Target, a DUF2087 domain-containing protein from Shouchella: MKIGQLEKENIIRHFIGKDGRLKTIPAKFKKKLILLEHMLTGLEENIVYEEREINAHIQSFHDDFATIRRAWVETGFMERKEGRYTLVSPAKRPAFFNETN

Starting antibody Fv: VH: QVQLQQSGPRLVRPSQTLSLTCAISGDSVSALFVSWSWIRQSPSRGLEWLGRTYFRSSGGNDYAVSVKSRITVNPDTSRNQFTLQLNSVTPEDTALYYCARAPSEVLGEGGDGFDYWGQGTLVTVSS VL: QSALTQPASVSGSPGQSITISCTGTSSDVGYYSYWNWYQQHPDKAPKVLLYEAKKRASGVSSRFSGSKSGNTASLTISGLQAEDQADYHCSSLSDDDQYVFGGGTKLTVL

The target site is largely helical, mixing nonpolar residues such as F29 and L36 with charged ones such as R70, E74 and R80. Numbering runs sequentially along each chain; antibody residues are marked heavy-chain or light-chain. Every structure and binding effect here is computed, not measured in a laboratory. Each design modifies the running best, initially the starting Fv, and is compared with it.

## Heavy-chain F33N

Q: Heavy-chain F33N, in CDR-H1: good idea or bad idea for binding?

A: Neither, really. Predicted binding holds steady, and the start remains the running best. Asparagine gives up the ring's packing against target F29 and T75, while heavy-chain S58 meets target E79, perhaps compensating.

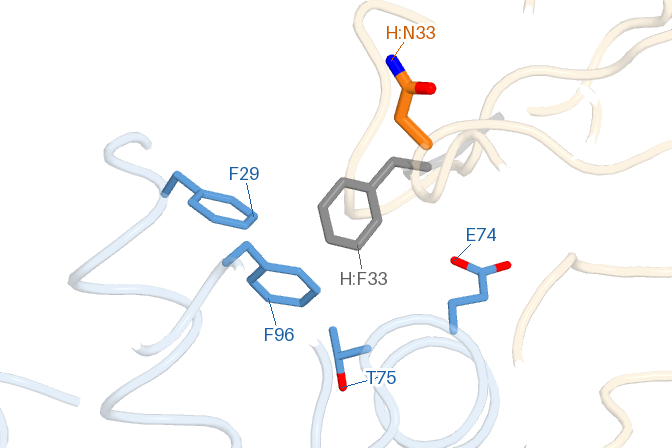
Heavy-chain F33N, old side chain gray and new orange, with target F29, E74, T75 and F96 in blue. These views use one predicted model apiece and draw its polar contacts as dashes; some don't hold up in repeat predictions, and the text doesn't count them.

## Heavy-chain G60S

Q: With heavy-chain G60S, in CDR-H2, is binding tightened or loosened?

A: Tightened, by the look of the prediction, making this the running best. Glycine has no lasting contact, whereas serine hydrogen-bonds with target R80, plausibly anchoring the loop. Heavy-chain E105 also gains a salt bridge to target R70, though it approaches the like-charged target E74.

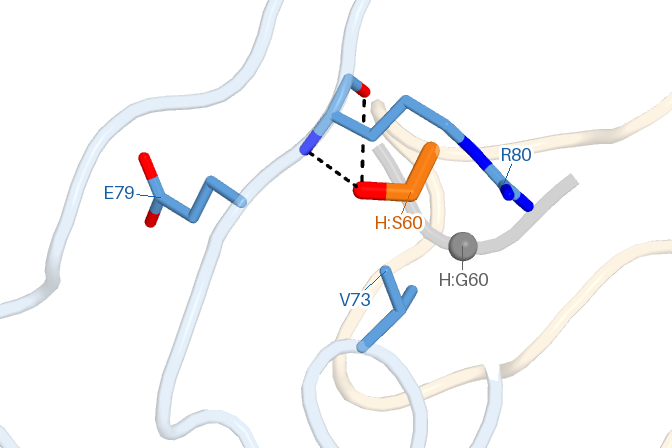
Heavy-chain G60S beside target V73, E79 and R80.

## Heavy-chain S60R

Q: Weaker or stronger: the binder with heavy-chain S60R?

A: Far weaker, as computed, so serine stays. The complex can no longer be modelled reliably. Serine's partner is target R80, where a long, positive side chain probably brings crowding and repulsion.

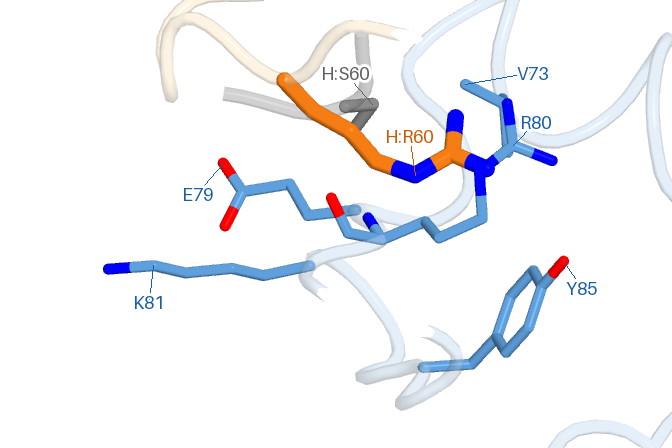
Heavy-chain S60R laid onto the earlier pose, with target E79, R80 and K81.

## Heavy-chain D112Y

Q: What does heavy-chain D112Y, in CDR-H3, do to the strength of the complex?

A: Weakens it in the prediction, and the running best stands. Aspartate makes no steady contact, while tyrosine rests against target R70. However, heavy-chain E105 loses its salt bridge to that arginine, and heavy-chain S60 loses a hydrogen bond to target R80. The packing may not repay those losses.

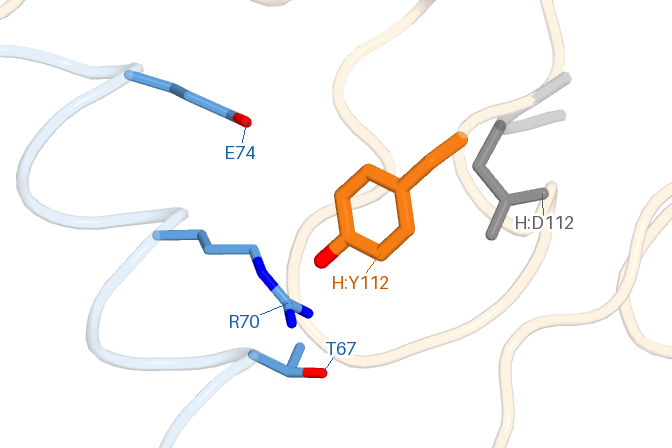
Heavy-chain D112Y with target T67, R70 and E74.

## Heavy-chain G59W, E105S and D112Y

Q: Heavy-chain G59W, E105S and D112Y together: good idea or bad idea?

A: Good idea: predicted affinity rises, and all three enter the running best. None of the new residues holds a steady target contact. Heavy-chain E105S surrenders the bridge to target R70 but removes a negative charge near target E74, which now pairs with heavy-chain R52. Heavy-chain L32 also reaches target P94. Reduced repulsion may help, but this design cannot assign credit to one mutation.

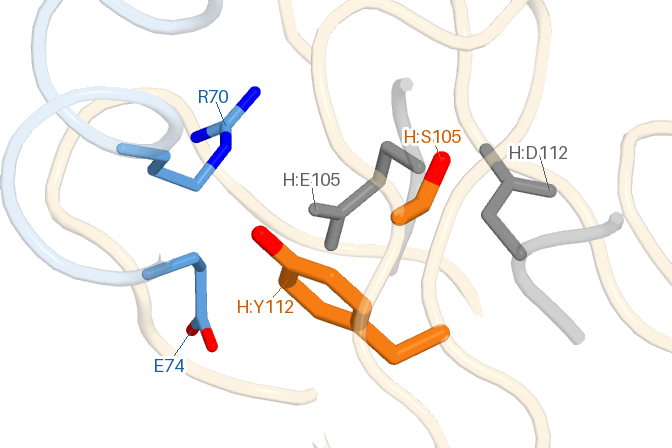
Heavy-chain E105S and D112Y with target R70 and E74.

## Heavy-chain Y112D

Q: Does heavy-chain Y112D, restoring the aspartate, tighten or loosen binding?

A: It loosens modelled binding greatly, so tyrosine stays. Neither residue steadily touches the target, and although heavy-chain L107 leaves target I68, the contacts hardly explain so large a drop. Tyrosine's value apparently depends on the accompanying mutations at heavy-chain 59 and 105, since without them it hurts.

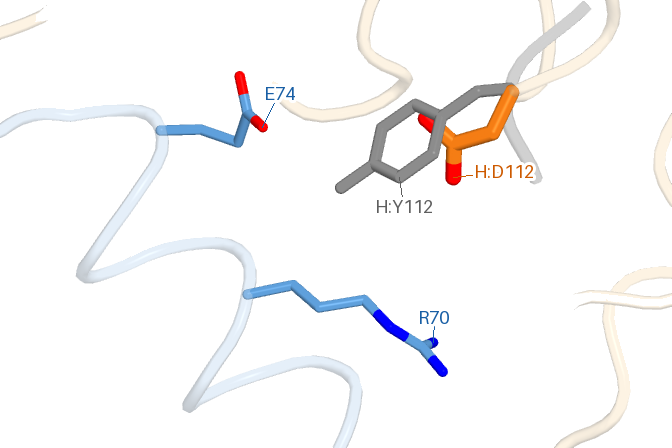
Heavy-chain Y112D with target R70 and E74.

## Heavy-chain S104K

Q: Weaker or stronger: the binder with heavy-chain S104K, in CDR-H3?

A: Weaker, by prediction, and serine is kept. Both residues lie against target E74, but only serine hydrogen-bonds to it. Lysine forms no salt bridge despite its opposite charge, perhaps because it is too long for the spacing.

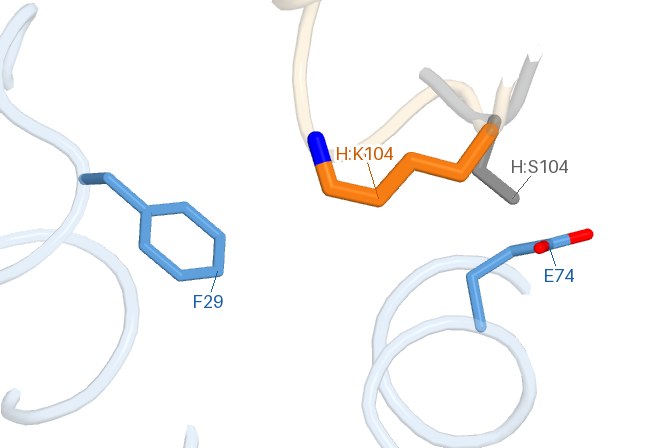
Heavy-chain S104K beside target F29 and E74.

## Heavy-chain L32M, S60Y and L107Y

Q: What do heavy-chain L32M, S60Y and L107Y do to the strength of the complex?

A: They are predicted to weaken it sharply, and none is kept. Methionine retains target F96 but loses P94, while heavy-chain Y60 gains packing against target V73 and R80. Heavy-chain L107 nestles among target I25, K32, L36, I68 and A71, whereas its replacement meets only target F29. Vacating that pocket is a plausible cost, though the three effects cannot be separated.

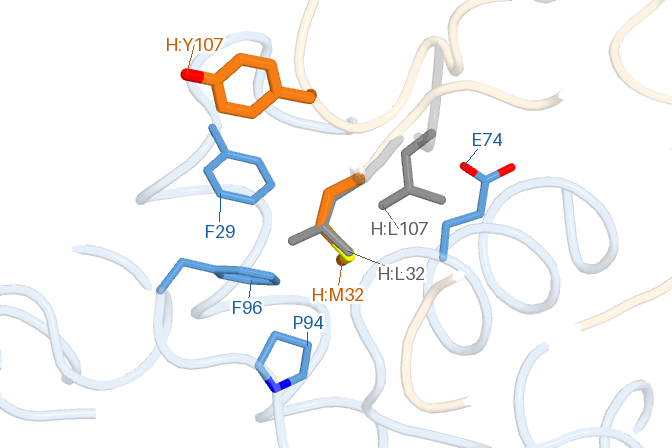
Heavy-chain L107Y and L32M, the old binder laid onto the new pose, with target F29, E74, P94 and F96.

## Heavy-chain L107W

Q: How about heavy-chain L107W: good idea or bad idea?

A: Bad idea; computed binding drops, so leucine stays. Tryptophan occupies the pocket and reaches further, to target L22, L35 and M39. Yet neighbouring heavy-chain V106 loses its backbone hydrogen bond to target K32, suggesting that the bulk displaces the loop.

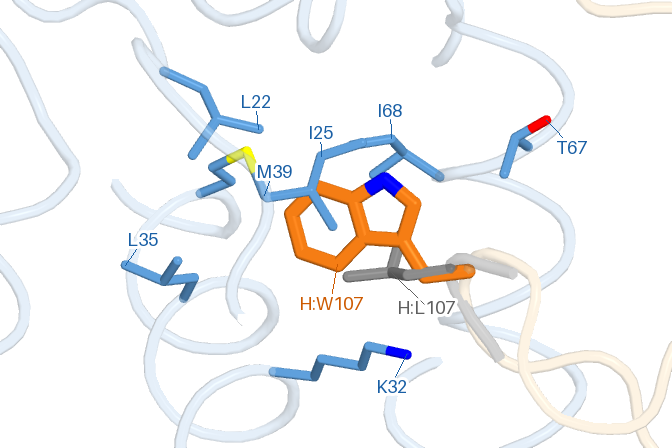
Heavy-chain L107W among target L22, I25, K32, L35 and M39.

## Light-chain L93E

Q: With light-chain L93E, in CDR-L3, is binding tightened or loosened?

A: Much loosened, the prediction suggests, and the mutation is dropped. Leucine leans on target R70; with glutamate, no trustworthy binding arrangement emerges. Burying a carboxylate here may cost more than pairing with arginine could return.

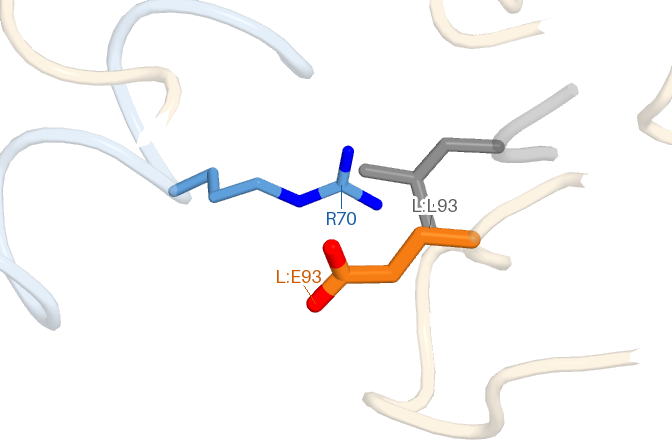
Light-chain L93E with target R70.

## Heavy-chain L107I

Q: Weaker or stronger: the binder with heavy-chain L107I?

A: Weaker, as modelled, so leucine remains. Isoleucine sits outside the pocket, against target F29 and T75, and heavy-chain R52 and R56 lose their salt bridges to target E74. These isomers branch differently, so shape seems to matter beyond hydrophobicity.

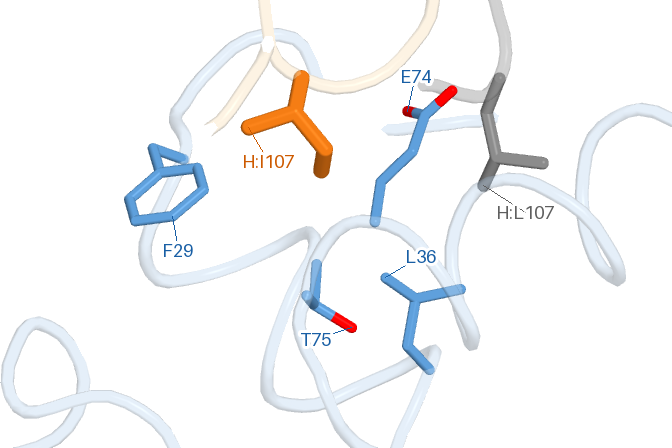
Heavy-chain L107I, the old binder laid onto the new pose, with target F29, L36, E74 and T75.

## Heavy-chain F33Q and R56V, light-chain S94E

Q: What do heavy-chain F33Q and R56V, plus light-chain S94E, do to the complex?

A: They weaken predicted binding severely and are discarded. In the running best, the phenylalanine contacts target F29 and F96, the arginine bridges to target E74, and the serine's backbone hydrogen-bonds to target R70. The variant cannot be placed with confidence, and any of these mutations could be responsible.

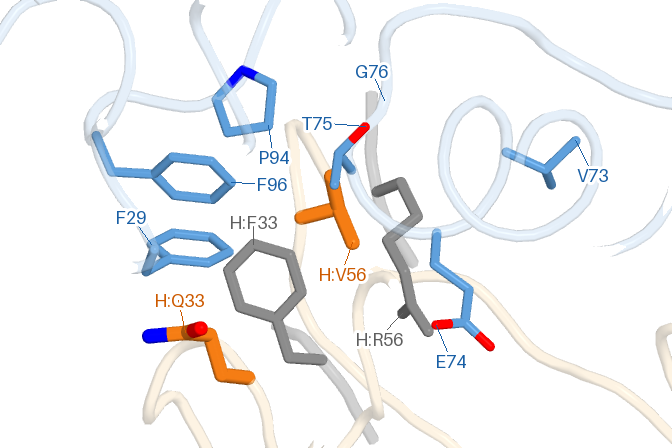
Heavy-chain R56V and F33Q with target F29, E74 and F96.

## Light-chain Y31K

Q: Light-chain Y31K, in CDR-L1: good idea or bad idea?

A: Good idea; expected affinity rises, and this becomes the running best. Tyrosine lies against target D63 and D64, while lysine finds no steady partner, so contacts do not explain the gain. Longer-range attraction to those aspartates is one possibility.

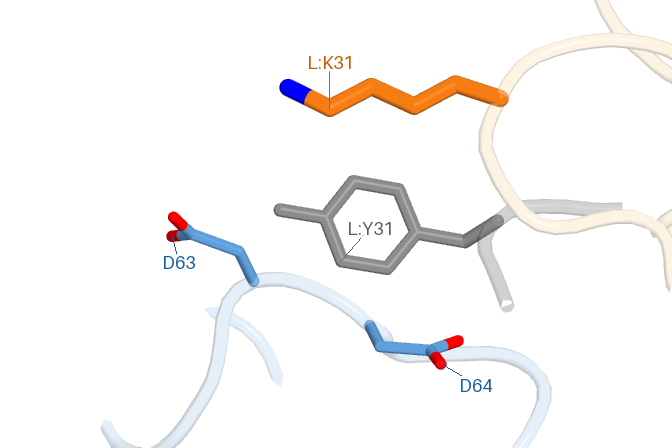
Light-chain Y31K with target D63 and D64.

## Light-chain L93Y

Q: Is binding tightened or loosened by light-chain L93Y?

A: Loosened, going by the prediction, so leucine is retained. Tyrosine still touches target R70 but loses the backbone hydrogen bond to it, and light-chain D95 and D97 release target R69. The larger ring may push the loop out of position.

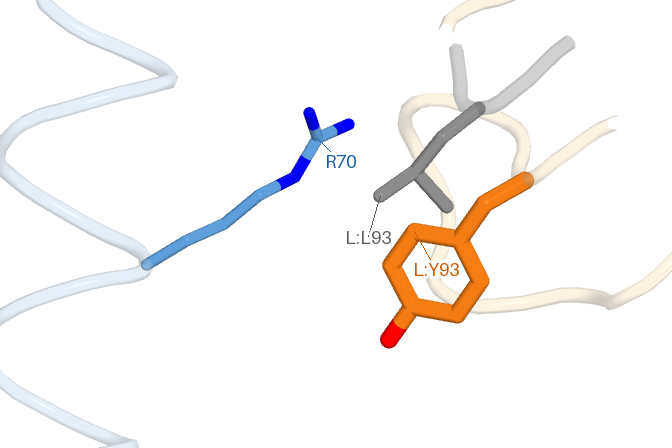
Light-chain L93Y beside target R70.

## Light-chain D95N

Q: Weaker or stronger: the binder with light-chain D95N?

A: Neither, as computed, and the running best is unchanged. Both residues hydrogen-bond to target R69 through their backbone, which probably explains why the side chain's charge matters little.

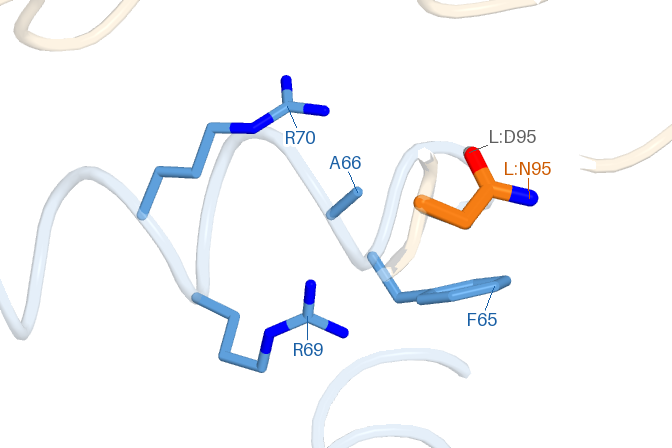
Light-chain D95N with target F65, A66, R69 and R70.

## What the target wants

The best design overall carries heavy-chain G59W, G60S, E105S and D112Y with light-chain Y31K: VH: QVQLQQSGPRLVRPSQTLSLTCAISGDSVSALFVSWSWIRQSPSRGLEWLGRTYFRSSWSNDYAVSVKSRITVNPDTSRNQFTLQLNSVTPEDTALYYCARAPSSVLGEGGYGFDYWGQGTLVTVSS VL: QSALTQPASVSGSPGQSITISCTGTSSDVGKYSYWNWYQQHPDKAPKVLLYEAKKRASGVSSRFSGSKSGNTASLTISGLQAEDQADYHCSSLSDDDQYVFGGGTKLTVL

Its predicted binding is far better than the start's, with moderate confidence in the modelled interface.

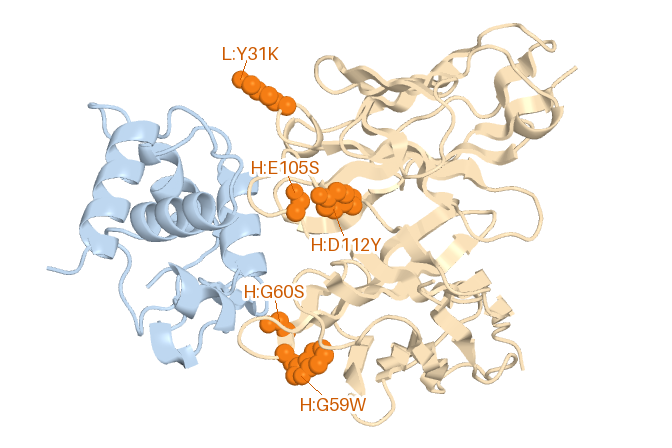
The final complex, target pale blue and binder pale orange, with side chains that differ from the start as orange spheres.

The predictions favor leucine at heavy-chain 107, in the pocket around target I25, L36 and I68, and at light-chain 93, against target R70. They favor small serines at heavy-chain 60 and 104, lysine at light-chain 31, and tyrosine at heavy-chain 112 when heavy-chain W59 and S105 accompany it. In the modelled interface, heavy-chain R52 and R56 pair with target E74, while light-chain D97 engages target R69, R70 and R80.

They disfavor larger or differently branched replacements for heavy-chain L107, glutamate or tyrosine at light-chain 93, and long positive side chains at heavy-chain 60 or 104. At these close contacts, fit appears to count for more than added bulk or an opposite charge.